# Reading a nanobody interface with a DUF3806 protein

The starting design was a 120-residue nanobody modelled against a mostly helical face of a DUF3806 domain-containing protein from Gimesia.

Target sequence: MSERQQFQDWLDYLPDFLQEFQSFMDESDQEYDYSPESLDALEEWILSHYQDTDDLLKKSESQILNLLACYIGETIIKIKGGQWELDEEPDSVYYGLPVIVLPPYGDTVCPITLATASADRRTGDFLSSLACSEE

Starting nanobody: QVQLQESGGGLVQPGGSLRLSCAASGFTFSAYSMYWVRQAPEKGLEWVSTIAFFRGITYYKDSVKGRFTVSRDNAKNTLYLQMNSLKPEDAAQYYCATLVRRGLPVDIYRGQGTQVTVSS

The predicted pose of the binder on its target:
């Protein structure tokens, strides 16, 4: 199966991944409503469960990382607009990853690497600051 | 290598029942969410049901809620779909699927499918 076809399949499952995310987080009192405040809550959750990028990139965490990336990406789309795309540029640091292409200039962000960067930087507001940034 | 093999399809009358199975190998089955999807002629791929990697939580497409039940037996590496009260619109090739990460991003694997036919 081509990388383009794998990406399209992944996109078709996206509504289910978002439902899985909500159920996965359901044991907390926090509402994940695609707001900047929910990104702060998600980042707090990440920081309490992971020490750095390497922790989150472990093979055992692949299901959780997928759910985090789906939520982060959909939240960015609700705040800034844009759409999911597959990064197919061979020289891109995001090559082969799902990215969000942002209006109006087509800048890209990669929700997978935003999740891992939040674990590494450990500021507590990395995700919401990126989602709400004006440039 | 990830392998998924569906079985249990067949011909059934409206209102009838079938139980689909999906034999899995090549990954730690209990650690993965498993999915049932289907494809009818001239239609795209349609999600049917999910059983999550955590707490045995299940989800269903609205049109199959109360009629279909997804389950898994982690000791046998087998996923099941019990389909009751089958309707003509349920006729499709049924696939099981899972998300396996080999790098970034993740890969989705499906079996070859099993055909479900509903006719009077």
């Amino acid at each position: 199966m081509s990388e383009r076809q794998q990406f399209q399949d992944w996109l078709d499952y996206l509504p289910d991944f978002l439902q899985e995310f909500q159920s996965f987080m359901d044991e907390s009192d926090q509402e994940y409503d695609y707001s900047p405040e929910s990104l702060d809550a998600l980042e707090e959750w990440i920081l309490s469960h992971y020490q750095d990028t390497d922790d989150l990139l472990k093979k055992s965490e692949s299901q959780i990382l997928n759910l985090l990336a789906c939520y982060i990406g959909e939240t960015i789309i609700k705040i800034k607009g844009g759409q999911w795309e597959l990064d197919e540029e061979p020289d891109s640091v995001y090559y082969g990853l799902p990215v969000i292409v942002l209006p109006p200039y087509g800048d890209t962000v990669c929700p997978i690497t935003l999740a891992t960067a939040s674990a590494d930087r450990r500021t507590g507001d990395f995700l919401s600051s990126l989602a709400c940034s004006e440039e | 290598q990830v392998q998924l093999q569906e079985s249990g399809g067949g011909l059934v009358q409206p209102g009838g029942s079938l139980r689909l199975s999906c034999a899995a190998s090549g990954f730690t089955f209990s650690a993965y969410s498993m999915y049932w999807v289907r494809q009818a002629p001239e239609k795209g791929l349609e999600w049917v049901s999910t059983i999550a990697f955590f707490r045995g939580i299940t989800y269903y497409k609205d049109s199959v809620k109360g009629r279909f039940t997804v389950s898994r037996d982690n000791a046998k590496n087998t996923l099941y779909l019990q389909m009751n009260s089958l309707k003509p619109e349920d006729a499709a090739q049924y696939y099981c699927a899972t998300l396996v990460r080999r790098g970034l991003p993740v890969d989705i694997y499906r079996g070859q499918g099993t055909q479900v036919t509903v006719s009077s």

With residues numbered sequentially along each chain, rather than by an antibody scheme, CDR1 met target E20 and Q63, while CDR2 followed the target from D16 to E27 and reached I64 and L67. CDR3 spread from target Q6 and Y13 across to L57 and L97.

All structures were predicted, and every effect on binding came from a computed assessment of the interface, with no experiment behind it. Each mutant was built on and compared with the reference, meaning the best design so far.

## CDR3 and the target helices

The first substitution was L99S. The binder's leucine lay against target F17 and N66, and its backbone hydrogen-bonded to Q63. The change was predicted to be tolerated, but with no advantage it was not kept. Serine preserved the F17 contact and backbone bond and added a hydrogen bond to Q63. That may have offset the loss of N66 and of the contacts from binder S33 to target Q63 and binder D107 to target Q6.

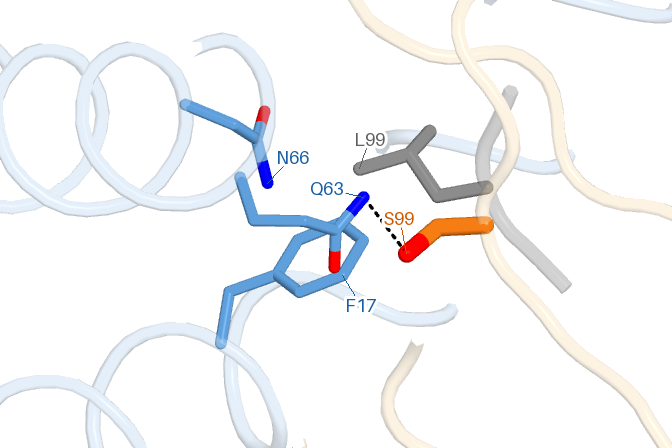
L99S is shown with the old side chain gray, the new one orange, and target F17, Q63 and N66 blue. Each close-up shows one of several predicted models, with close polar atoms joined by dashes; a bond that most other predictions lack is treated as absent in the text.

I108E replaced an isoleucine that rested on target D9, W10 and Y13. The modelled interface deteriorated, and the mutant could not be placed reliably. A carboxylate probably suited neither the aromatic rings nor the acidic D9.

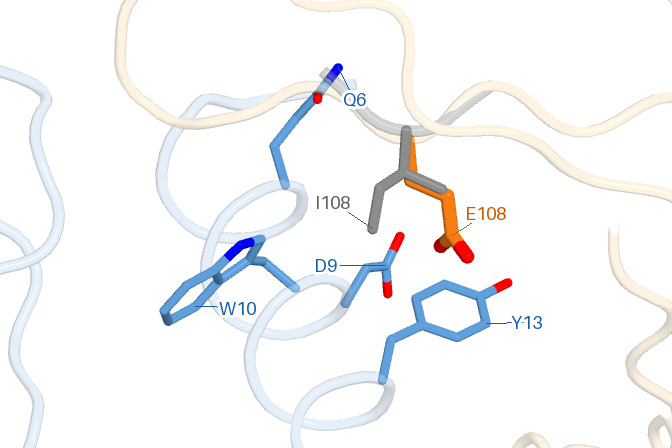
I108E is laid onto the reference pose beside target Q6, D9, W10 and Y13.

I108K put a positive charge among the same neighbours. It was inferior by the score, with an uncertain pose. Since both charges fared poorly, the likelier problem was losing a branched, nonpolar side chain against the rings.

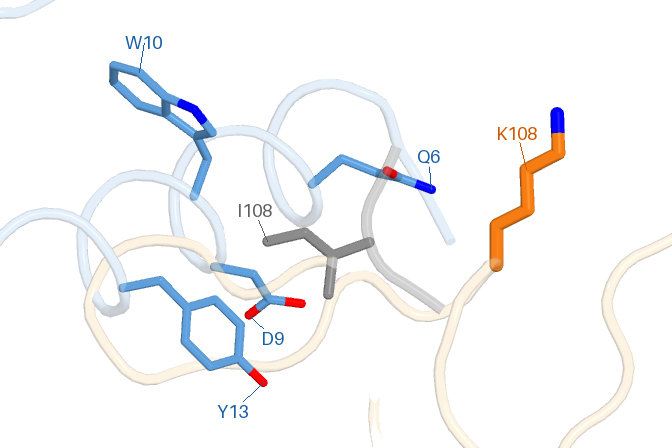
I108K is laid onto the reference pose beside target Q6, D9, W10 and Y13.

A97L enlarged an alanine that only grazed target Y13. This was predicted to be damaging, and no dependable pose emerged. A light contact need not mean spare room, and leucine may have crowded the base of the loop.

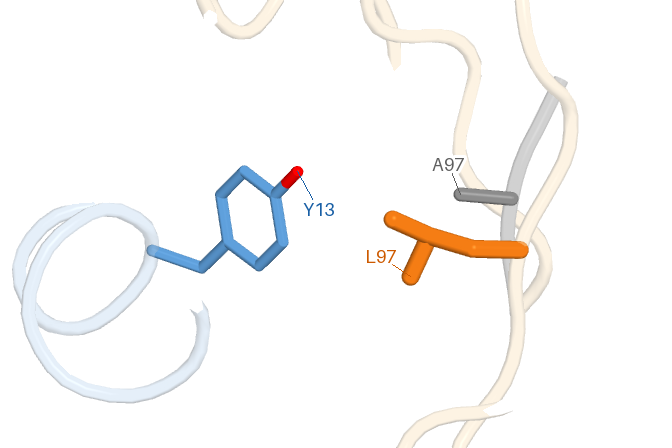
A97L appears beside target Y13.

A97E placed an acid at that same spot near target Y13. The mutant was inferior to the reference, and its placement was unresolved. With a nonpolar and a charged replacement both disfavored, size seemed the common cause.

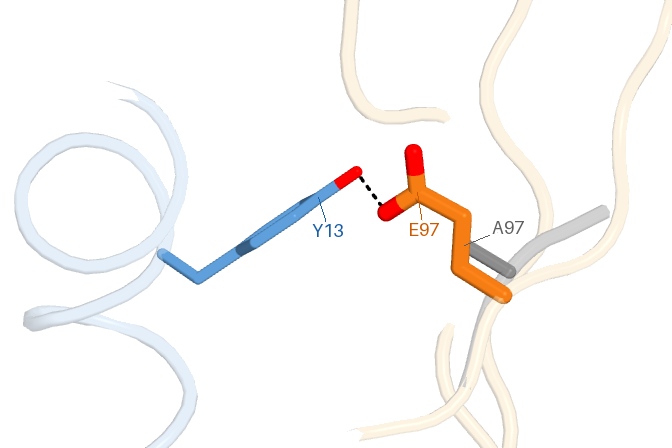
A97E appears beside target Y13.

## Around target E20, F24 and Q63

In CDR1, Y32H exchanged a tyrosine that leaned on target Q63 for histidine. The modelled interface improved, and this mutant became the reference. Histidine stayed against Q63 and also hydrogen-bonded to it, while binder R101 gained a bond to the backbone of target L57. A compact ring able to donate or accept hydrogen bonds plausibly suited the glutamine amide.

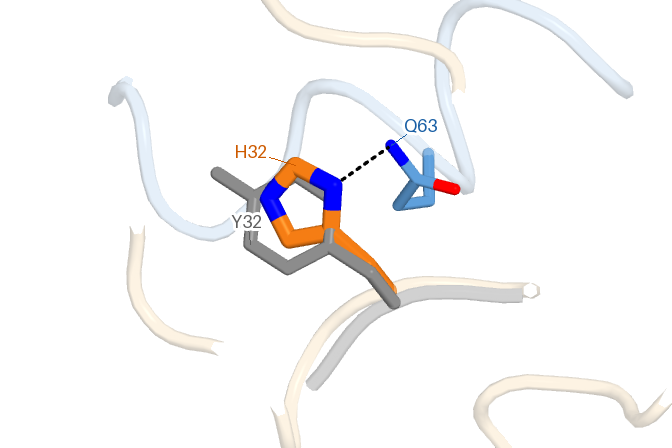
Y32H is shown with target Q63.

F53N altered a CDR2 phenylalanine nestled among target F24, Q63, I64 and L67. The substitution was predicted to be severely damaging and left no trustworthy pose. A small polar amide presumably could not cover this largely hydrophobic patch as the ring had.

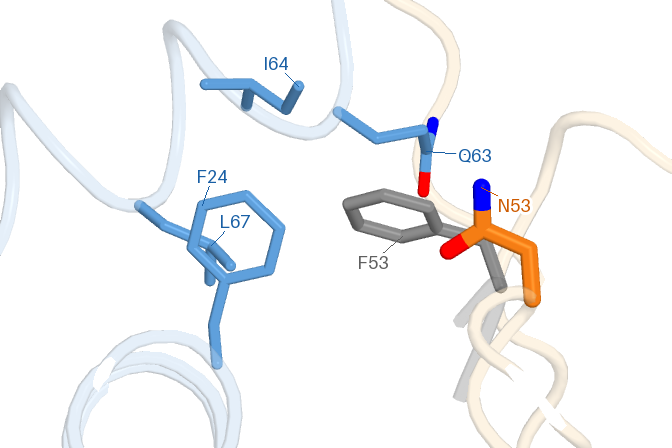
F53N is overlaid on the reference pose among target F24, Q63, I64 and L67.

Next door, F54Y added a hydroxyl to a ring that touched target S23 and F24. The mutant was far inferior by the score. A hydroxyl can be costly to bury without a partner, but with no reliable pose, the contacts could not explain so large an effect.

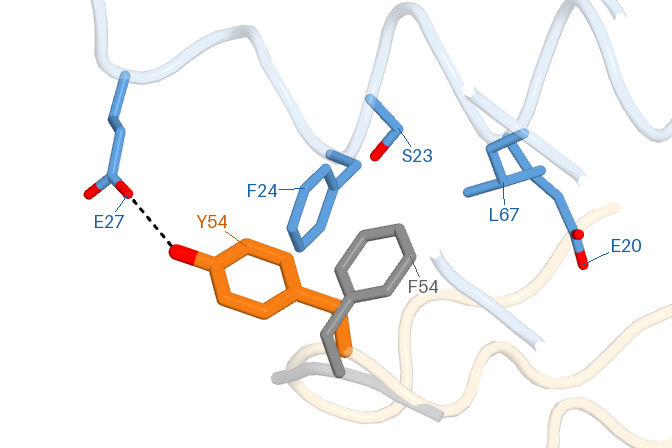
F54Y is shown with target E20, S23, F24, E27 and L67.

S33R replaced a serine that hydrogen-bonded to target E20 and, through its backbone, to Q63. The modelled interface deteriorated sharply, and the binder's position became uncertain. Although arginine can pair with glutamate, it was probably too long for this site.

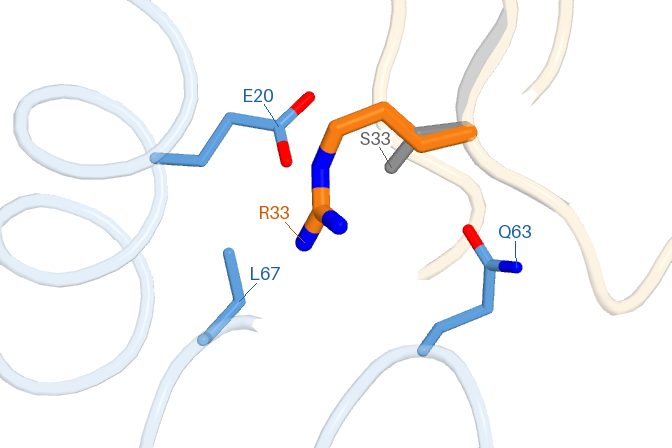
S33R is overlaid on the reference pose near target E20, Q63 and L67.

L99N revisited the CDR3 leucine, which in this reference touched target N66 and held its backbone bond to Q63. It was predicted to be strongly damaging, with no convincing pose. Serine had been tolerated here before Y32H, so polarity alone was an unlikely cause. Asparagine's shape or hydrogen-bonding needs may have fitted badly.

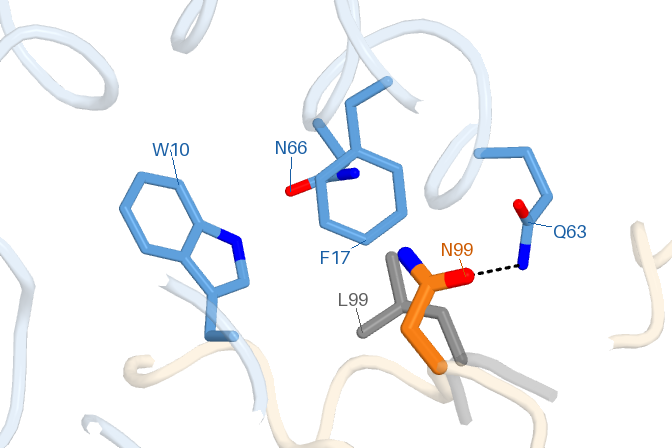
L99N appears with target W10, F17, Q63 and N66.

S33D put aspartate in place of the serine bonded to target E20 and Q63. By the score it was far inferior, and its pose remained unsettled. Repulsion from E20 was plausible, though the arginine result suggested that the site also needed serine's small size and neutral hydroxyl.

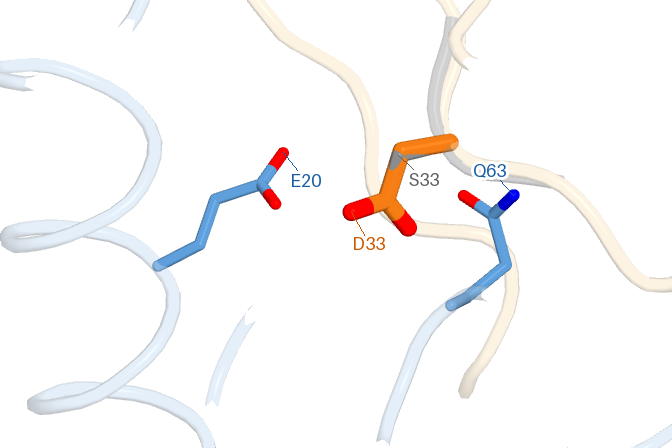
S33D is overlaid on the reference pose near target E20 and Q63.

## CDR3 near target Q6 and S62

D107Y replaced an aspartate that made only glancing contact with target Q6. The substitution was predicted to be highly advantageous and joined Y32H in the reference. Tyrosine settled against Q6, and binder L104 regained contact with target I112. The broad ring probably offered more packing surface, and removing a negative charge may have helped near this acidic stretch of the target.

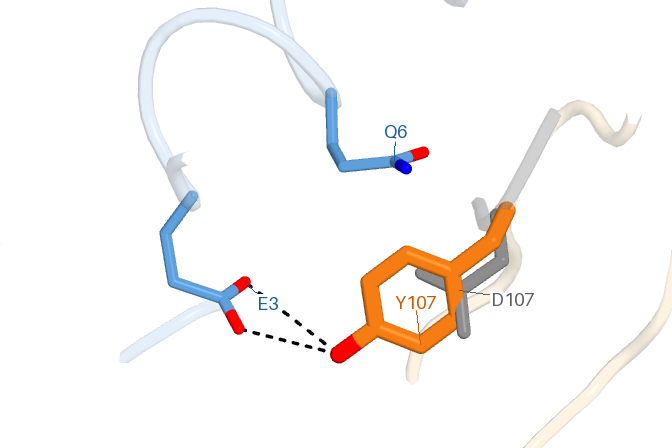
D107Y is shown with target E3 and Q6.

R101Y changed an arginine that lay along target S62 and L65 and hydrogen-bonded to the S62 backbone. The modelled interface deteriorated greatly. Tyrosine touched target K59 and S62 but lost L65 and the backbone bond. Binder L104 gained target L57, while binder H32 lost its bond to Q63. A rigid ring apparently could not reproduce arginine's flexible reach and hydrogen bonding.

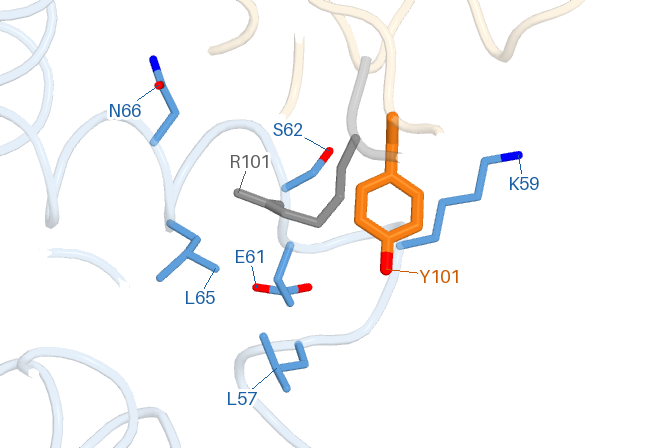
R101Y appears among target L57, K59, S62 and L65.

## CDR2 along target E20 to E27

R55K replaced an arginine that lay against target E27, formed a salt bridge with it and hydrogen-bonded to the S23 backbone. This was predicted to be damaging. Lysine kept only the salt bridge, suggesting that arginine's flat guanidinium group supplied useful packing and hydrogen bonding as well as charge.

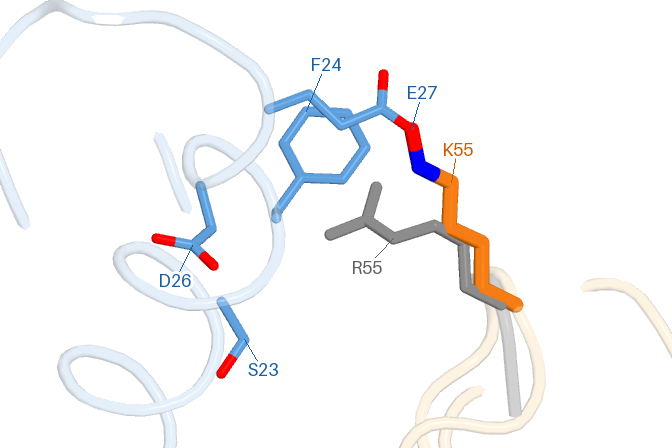
R55K is shown with target S23, F24, D26 and E27.

T50V swapped a hydroxyl for a methyl on a threonine that just brushed target E20. The mutant was inferior by the score. Valine touched E20 just as lightly, and binder H32 lost its bond to target Q63, so the local contacts gave no clear explanation. Threonine had hydrogen-bonded to target D16 in the starting model, hinting that a polar group suited these acidic surroundings.

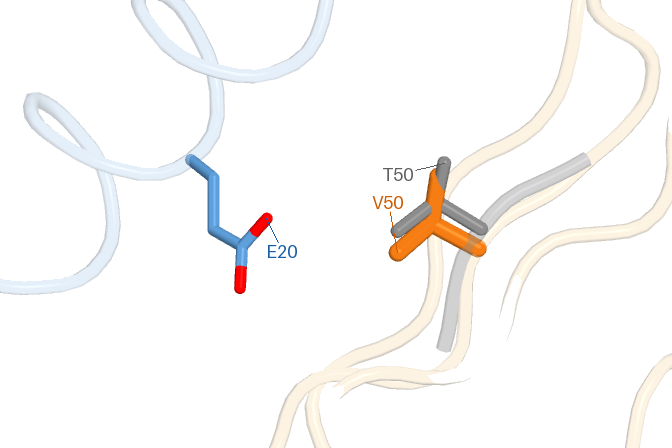
T50V appears beside target E20.

## The C-terminal side of CDR3

I108R introduced arginine where the isoleucine now rested on target Y13. The modelled interface deteriorated severely, leaving no credible pose. Together with the glutamate and lysine mutants, this suggested that compact nonpolar packing mattered more here than any attraction to target D9.

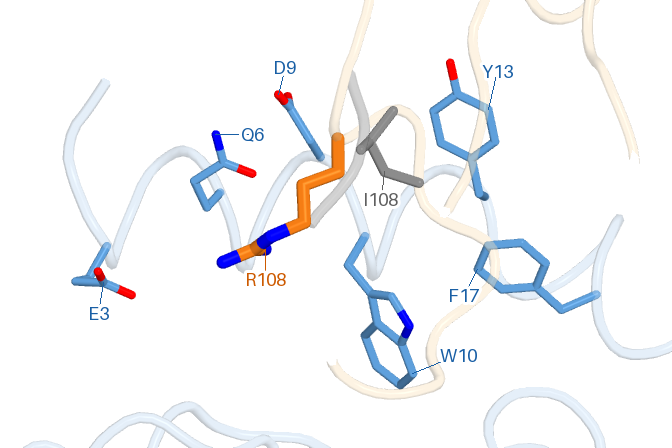
I108R is laid onto the reference pose near target D9, W10, Y13 and F17.

V106F enlarged a valine that scarcely reached target W10 and N66. It was predicted to be advantageous and was carried into the reference. Phenylalanine contacted target S62, L65, N66 and I112, probably filling space that valine had left open. Binder L104 traded target I112 for L57, and the gain came even though binder H32 lost its bond to Q63.

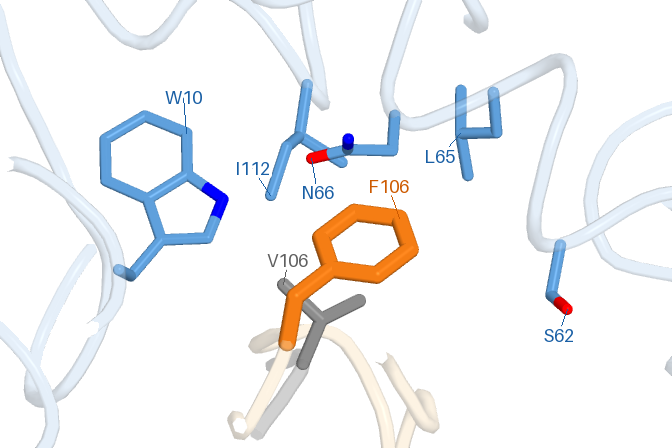
V106F is shown among target W10, S62, L65, N66 and I112.

Y107F removed the hydroxyl from a tyrosine that lay on target Q6 and, in this reference, hydrogen-bonded to E3. The change was predicted to be tolerated without benefit, so tyrosine stayed. Phenylalanine kept the Q6 contact and lost the E3 bond, suggesting that the ring mattered most. Shifts elsewhere may also have compensated: binder H32 and R101 gained bonds to target Q63 and S62, respectively, and binder T50 replaced W47 against target D16.

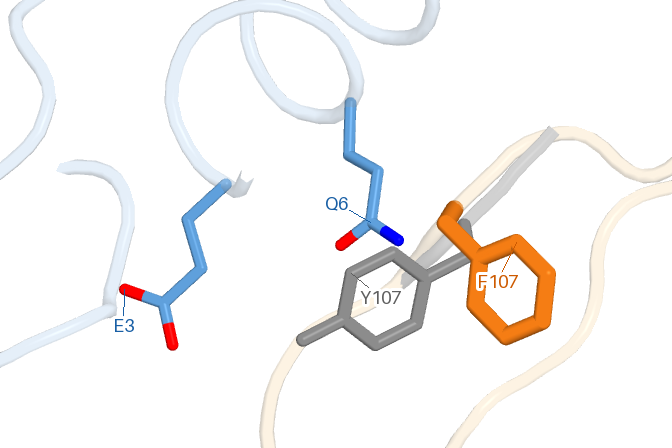
Y107F appears with target E3 and Q6.

## The whole interface

The best design combined Y32H, V106F and D107Y. It was far superior to the start by the score, and its interface was predicted with confidence.

Final nanobody: QVQLQESGGGLVQPGGSLRLSCAASGFTFSAHSMYWVRQAPEKGLEWVSTIAFFRGITYYKDSVKGRFTVSRDNAKNTLYLQMNSLKPEDAAQYYCATLVRRGLPFYIYRGQGTQVTVSS

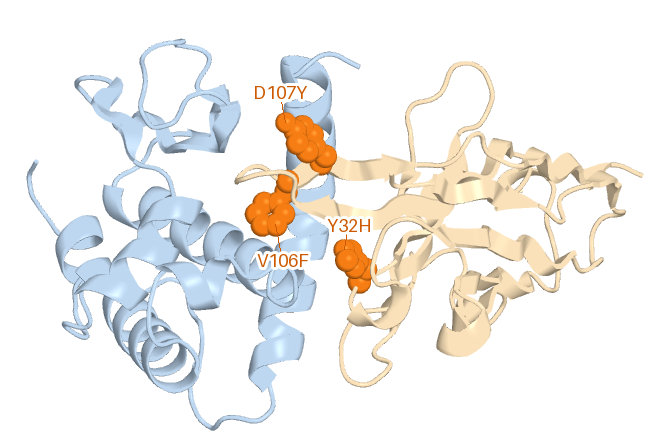
The final complex is shown with the target pale blue, the binder pale orange, and the side chains that differ from the start as orange spheres.

The predictions favored nonpolar coverage of the target's helical face: binder F53 on target F24, I64 and L67, binder F54 beside target S23 and F24, and binder I108 on target Y13. They also favored aromatic rings at binder position 106, toward target L65 and I112, and at 107, against target Q6.

Among polar binder residues, they preferred a small serine at 33 facing target E20, threonine at 50, and arginines at 55 and 101 that could reach the target backbone. Histidine was preferred at 32, although its bond to target Q63 came and went between models.

The predictions argued against charge at binder position 108, extra bulk at 97, larger charged residues at 33, and asparagine at 53 or 99, although 99 accepted either leucine or serine. Even conservative substitutions such as F54Y, R55K and T50V were disfavored, so chemical resemblance alone was a poor guide to what this modelled surface would accept.